Student: The target is D-ribose pyranase from Eubacteriales, possibly just one domain of it, and the binder is a 126-residue nanobody.

Target sequence: MKKNGILNAQLSQAIAEARHGDTIIILDAGMAVPSDCNYIDLGLVRGIPSFLEVLRAVLNDLVAEQYEVFDLMPQYNPDMYKTIQEMLPNIPGGTASEQKIKELMPTAKAVIRTGEFGSCCNLVLYSASGISRYVEKFHVEFPRVAD

Starting nanobody: QVQLQESGGGLVQAGGSLRLSCAASERISSNFHVGWFRQGPGKEREFAAAIAWSSGIKYYADSVKGRFTISRDNDKNTVYLQMNSLKPDDTAVYYCAAFRRFSFDEEELLRNVDYWGQGTQVTVSS

Structure prediction before any mutation:
């Protein structure tokens, strides 16, 4: 039994395989996914797992150097956009169109479906080389999830 | 216009503890981080710790991680910095600050601070 970290075997493998410039994509419940990608459907029921729960688990195990949020997120879900920026203070962020996100899916190390029903909760993470100075500047401590 | 008032500074022996407080004059907007920068003798002002007001996410400089703990009291519009295992190198003026966004570029981060406190002196003797 693993002591800690991600229990899902497919997701654990994808993160272990990710190298510099590889992508990990985290999706809300609704974005369409093509058949030719490494699709990991974690959705159980509405809201479970949430986008932020999955993002936290991934960030505890992945060194990211850049991220892009779905380009409609700043307008239609500004609270989620703000929270993502707060979770990732050490690396540059940007936006990606739906077209760009879908074009990345066939080559992504993981395309992760969540149960998130909040609008536009789609994010691309770019895997670092593991020696990025950006990930060392601020230690980030997430609040504990209450039972 | 938000005003930030620090308290709790003083003289302490190495290995000791202090707790700093920063009270805001008005309710802090949910889009702010509130925290502490410090400036030691002959050094540039540097980030120490902050908390995101809405999400409760906490941030620490590597030099204080594991020794300092930031917390907040929303009802009192107050942020606390518990400083344990203090070292002489922690001697500095500690400034409370409110800012909206982090930047990995410290010069940009400092330029983007919206509100500064007046500072409180912490002196750690050997």

With residues numbered sequentially along each chain rather than by an antibody scheme, how does this design sit?

Tutor: Every structure and outcome here is a computed prediction, not a laboratory measurement. The nanobody's Lys58 in CDR2 and Tyr60 in the framework make backbone hydrogen bonds with Glu141 and His139 on a target strand. CDR2 also meets a target helix, where Ser54 hydrogen-bonds to Lys82, Ser55 to Glu86, and Tyr59 to the Glu86 backbone. Its Ile57 rests against the target's Glu86, Met87, Phe142 and Pro143.

CDR3 covers the neighboring target loops around Pro89, Asn90 and Lys137. The binder's Phe47, Phe102 and Leu109 gather around the target's Phe138.

Student: The first step is Ser55Asp + Gly56Asn in CDR2. How does it compare with the starting design?

Tutor: It is predicted to bind far worse, and no reliable pose emerges. Ser55 donates a hydrogen bond to the target's Glu86, whereas aspartate would set one negative charge against another. Gly56 only grazes the target's Pro143, but glycine allows backbone turns that other residues find harder. Either substitution could be responsible, and the start remains the working design.

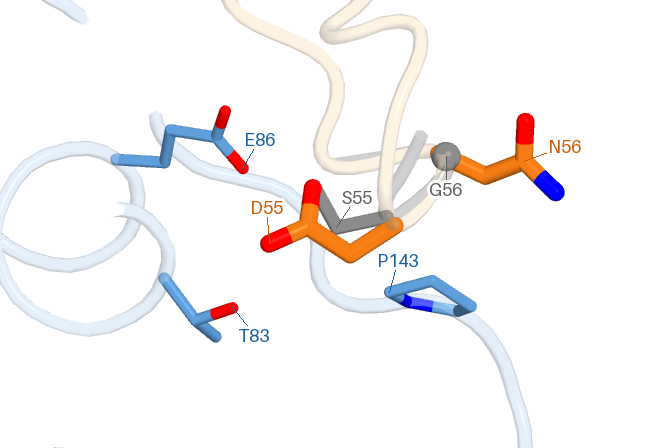
Ser55Asp + Gly56Asn laid onto the earlier pose near the target's Thr83, Glu86 and Pro143, with old side chains gray, new ones orange and target residues blue. Only one of the repeated predictions is pictured each time, with dashes for its possible hydrogen bonds; a bond that most other predictions lack is treated as absent in the text.

Student: Does Lys58Thr reduce affinity for the target?

Tutor: No, predicted affinity holds steady. Threonine keeps the backbone pairing with the target's Glu141, and trades lysine's packing on that residue for another hydrogen bond to its backbone. The main chain seems to matter more here than the positive charge. With nothing gained, Lys58 stays.

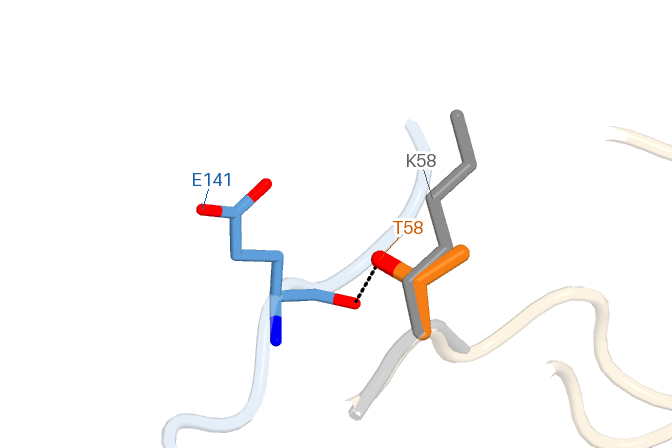
Lys58Thr beside the target's Glu141.

Student: Is Ile57Leu + Lys58Arg predicted to be the better binder?

Tutor: No, it is predicted to be much worse, with no dependable placement on the target. Ile57 fits between the target's helix and Phe142, and leucine branches at a different carbon, which may spoil that fit. Since position 58 accepts threonine, leucine is the likelier cause, though arginine is not cleared. Neither is kept.

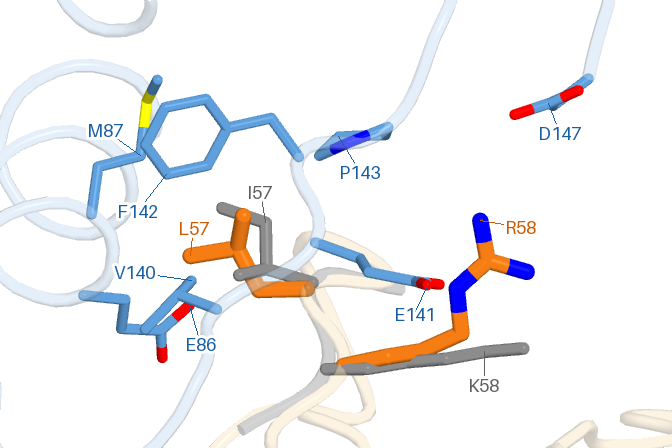
Ile57Leu + Lys58Arg with the target's Glu86, Met87 and Val140 through Pro143.

Student: For Ser55Asn + Tyr59Asn, is binding stronger or weaker?

Tutor: Far weaker in the prediction, which settles on no trustworthy pose. Tyr59 lies against the target's Glu86, Pro89 and Val140 while bonding to the Glu86 backbone. Asparagine has neither that reach nor that flat surface. At 55 it could still donate a hydrogen bond, but with different geometry from serine. The effects cannot be separated, and both are dropped.

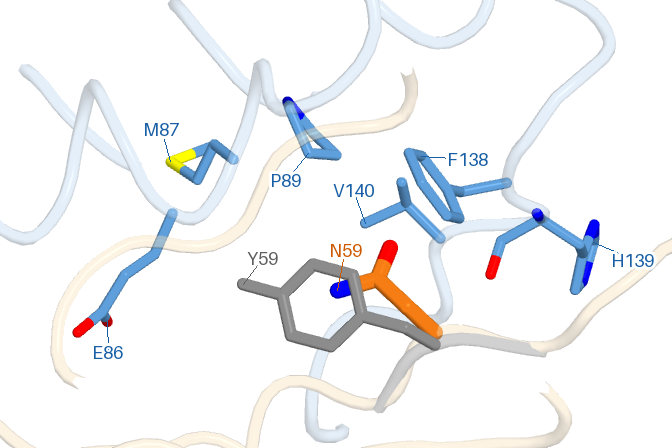
Tyr59Asn laid onto the earlier pose, near the target's Glu86, Pro89 and Val140.

Student: Following Glu106Asp in CDR3, how does the binder compare with the working design?

Tutor: It is predicted to bind better. Glu106 merely leans on the target's Lys137, while Asp106 forms a salt bridge with it. The charge is the same, so the shorter side chain probably places its carboxylate more suitably. Nearby, the binder's Phe104 gains contact with the target's Val135 and loses Pro92. Asp106 joins the working design.

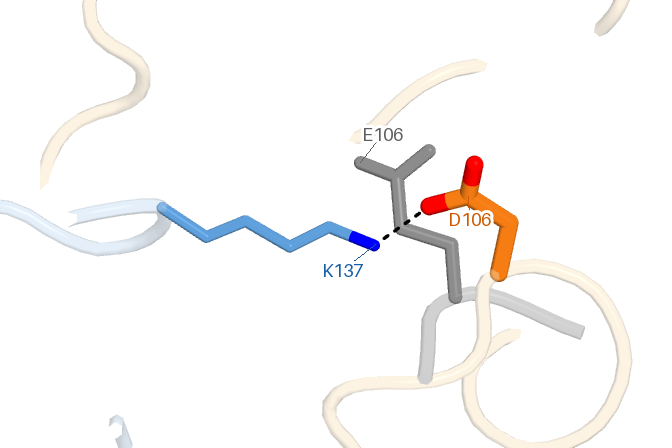
Glu106Asp beside the target's Lys137.

Student: Does Ser54Arg + Tyr59His reduce affinity?

Tutor: Yes, predicted affinity falls sharply, and the pose becomes uncertain. Arginine would replace serine's hydrogen bond to the target's Lys82 with a bulky, like-charged neighbor. Histidine keeps a ring at 59 but may be too short for tyrosine's bond to the Glu86 backbone. Either could do the damage, and the working design stands.

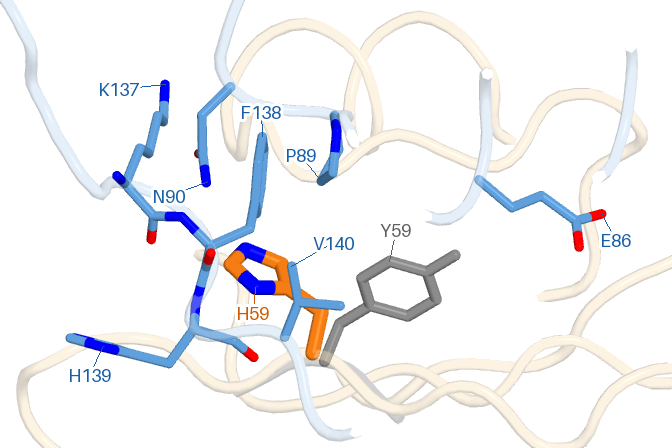
Tyr59His laid onto the earlier pose, near the target's Glu86, Pro89 and Val140.

Student: Is Ala52Thr + Phe104Tyr predicted to be the better binder?

Tutor: No, it is predicted to be far worse, without a credible pose. Ala52 in CDR2 now only brushes the target's Glu86, and a branched threonine might crowd its own loop. Phe104 touches the target's Asn90, Val135 and Lys137, where an added hydroxyl might lack room or a partner. Both explanations are guesses, and neither substitution carries forward.

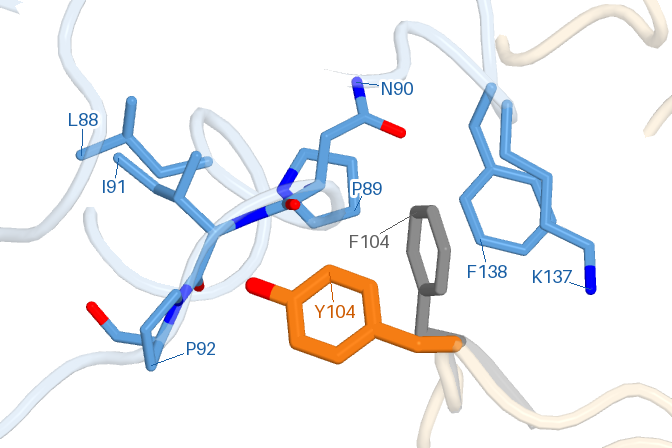
Phe104Tyr laid onto the earlier pose, near the target's Pro89, Asn90, Lys137 and Phe138.

Student: With Lys58Met, stronger or weaker?

Tutor: Neither; the prediction is about equal. Methionine preserves both the backbone pairing and the packing with the target's Glu141. As with threonine, removing the charge costs nothing evident, which again points to the backbone. Lys58 remains.

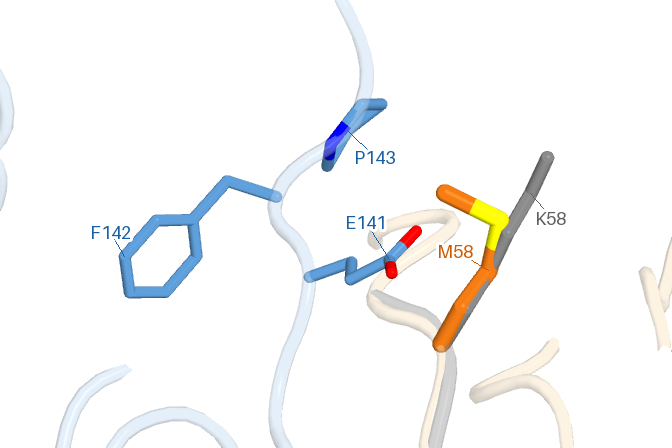
Lys58Met with the target's Glu141, Phe142 and Pro143.

Student: How does Gly56Phe compare with the working design?

Tutor: It is predicted to bind far worse, and its position on the target is unresolved. This substitution comes alone, so the loss belongs to position 56. Glycine scarcely meets the target's Glu141 and Pro143, so its value probably lies in its small size or in the turn it permits. The earlier result with asparagine fits that reading. Gly56 stays.

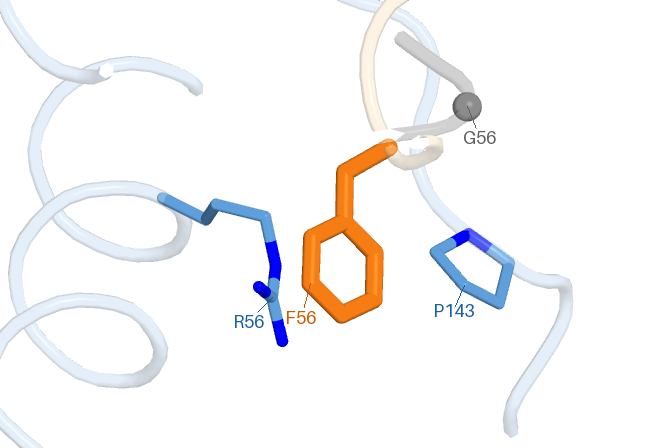
The binder's Gly56Phe with the target's Arg56 and Pro143.

Student: Does Ser55Gly + Ile57Val reduce affinity?

Tutor: Yes, a large drop is predicted, with no convincing pose. Glycine removes the hydroxyl that bonds to the target's Glu86. Valine takes a carbon from the side chain lying against Glu86, Met87 and Phe142. Both subtract from the same patch, but their shares are unknown, and both are discarded.

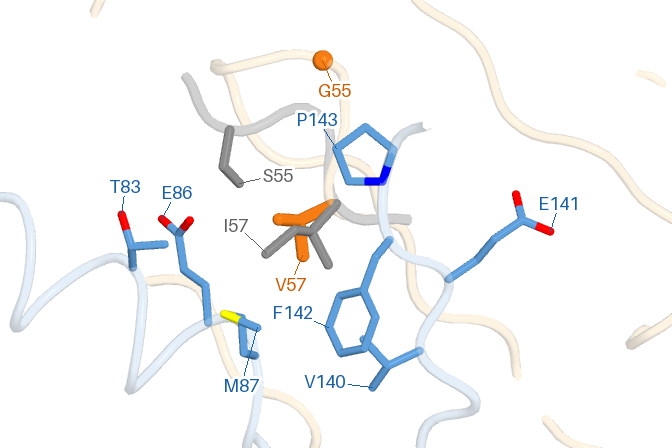
Ser55Gly + Ile57Val laid onto the earlier pose, near the target's Glu86, Met87 and Phe142.

Student: Is Ser29Pro + Asp106Glu predicted to be the better binder?

Tutor: No, it is predicted to be much worse. Glutamate at 106 loses the salt bridge and hardly reaches the target's Lys137. The binder's Phe104 also shifts its packing from the target's Val135 and Lys137 to Ile91 and Pro92. That agrees with the earlier preference for aspartate. Position 29 in CDR1 has no lasting target contact either way, though proline could add to the loss by reshaping the loop. The working design keeps Ser29 and Asp106.

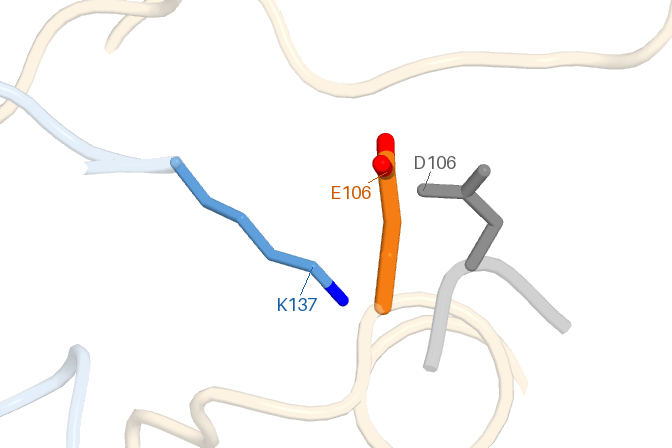
Asp106Glu beside the target's Lys137.

Student: For His33Ile + Phe104Leu, stronger or weaker?

Tutor: Stronger, according to the prediction. Leu104 retains the backbone hydrogen bond to the target's Lys137 and the packing on Asn90 and Lys137, while exchanging Val135 for Phe138. In CDR1, His33 only skims the target's Glu86, and Ile33 makes no consistent contact.

Elsewhere, the binder's Asn31 and Arg100 gain backbone hydrogen bonds to the target's Lys82. The loops may be settling differently, but neither substitution can take the credit alone. Both enter the working design.

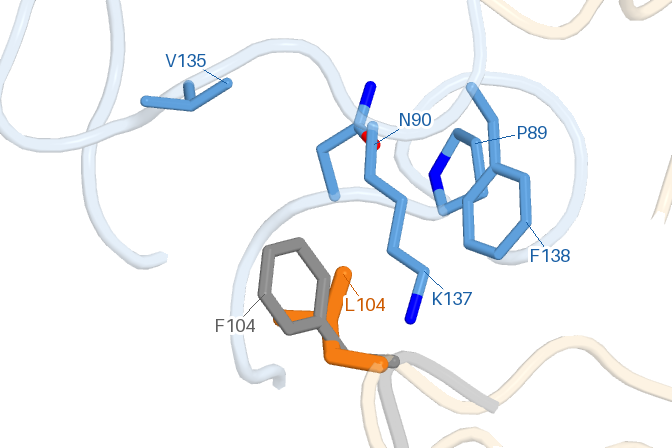
Phe104Leu with the target's Asn90, Val135, Lys137 and Phe138.

Student: Following Phe102Leu in CDR3, how does the binder compare?

Tutor: It is predicted to bind comparably. Leucine touches the target's Pro89 and Phe138 just as phenylalanine does, suggesting that this spot needs a nonpolar surface more than an aromatic ring. Phe102 is retained.

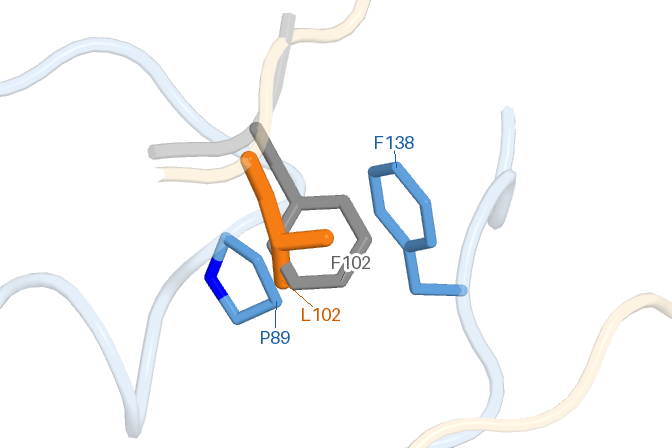
Phe102Leu with the target's Pro89 and Phe138.

Student: Does Asn31Asp + Arg101His reduce affinity?

Tutor: No, predicted affinity increases. Asp31 keeps the backbone hydrogen bond to the target's Lys82. In CDR3, Arg101 has no stable target contact, whereas His101 rests against that lysine. Adding a negative charge and removing a positive one should also suit a lysine's surroundings, although that is inference and the contributions are not separated. Both are carried forward.

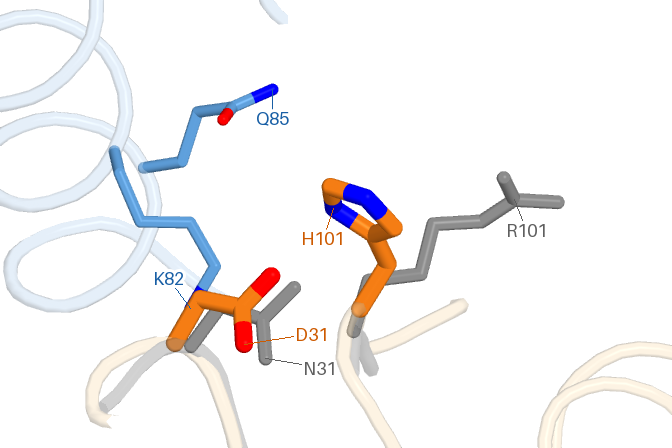
Asn31Asp + Arg101His with the target's Lys82 and Gln85.

Student: Is Arg100Glu predicted to be the better binder?

Tutor: No, it is predicted to be comparable. Both residues bond to the target's Lys82 through the backbone, which may explain why even a charge reversal changes little. Extra negative charge near this lysine is therefore no guarantee of a gain. Arg100 stays.

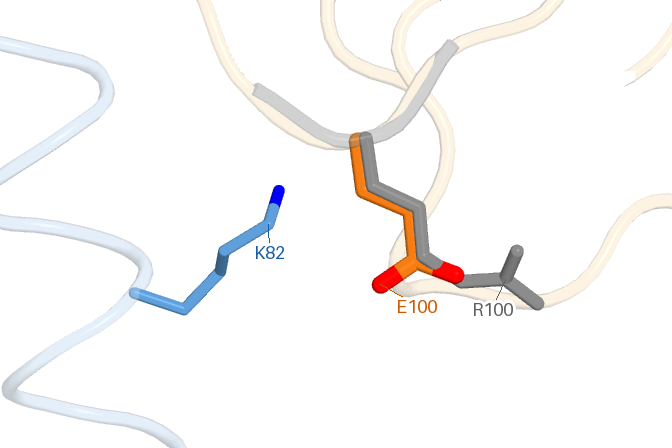
Arg100Glu beside the target's Lys82.

Student: Which design comes out best overall?

Tutor: The one carrying Asn31Asp + His33Ile + Arg101His + Phe104Leu + Glu106Asp. It is predicted to bind far better than the start, with a confidently modelled interface.

Final sequence: QVQLQESGGGLVQAGGSLRLSCAASERISSDFIVGWFRQGPGKEREFAAAIAWSSGIKYYADSVKGRFTISRDNDKNTVYLQMNSLKPDDTAVYYCAAFRHFSLDDEELLRNVDYWGQGTQVTVSS

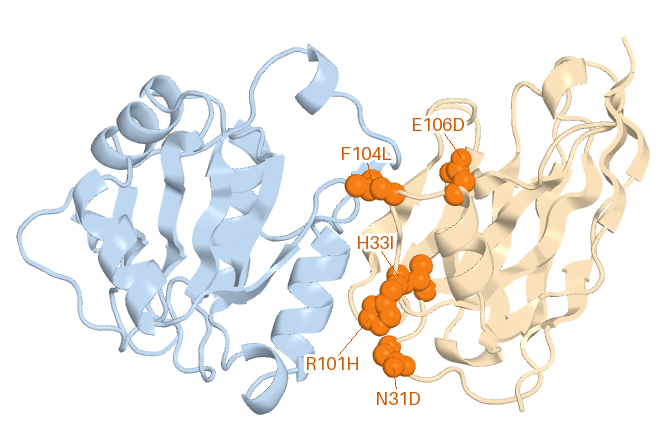
The whole final complex, with the target pale blue, the binder pale orange and side chains that differ from the start as orange spheres.

Student: What does this target want from a binder?

Tutor: The predictions favor preserving CDR2: a small hydrogen-bond donor at 55 for the target's Glu86, glycine at 56, isoleucine at 57 against Met87 and Phe142, and tyrosine at 59 over Pro89 and Val140. Only the glycine is tested alone, but every variant touching these positions fares far worse. Binder positions 58 and 60 supply backbone pairing with the target's strand, and 58 tolerates threonine or methionine.

Around the target's Pro89, Asn90 and Phe138, they favor nonpolar side chains: Phe47 and Leu109, phenylalanine or leucine at 102, and leucine at 104, introduced together with Ile33. The target's Lys137 prefers aspartate at 106. Its Lys82 is well served by backbone bonds from binder positions 31 and 100, with Asp31 and His101 favored as a pair.

They argue against bulk at 56 and the longer acid at 106. Less certainly, they also warn against shrinking or reshaping Ile57 and Tyr59, and against putting like charges directly opposite the target's Glu86 or Lys82 from CDR2.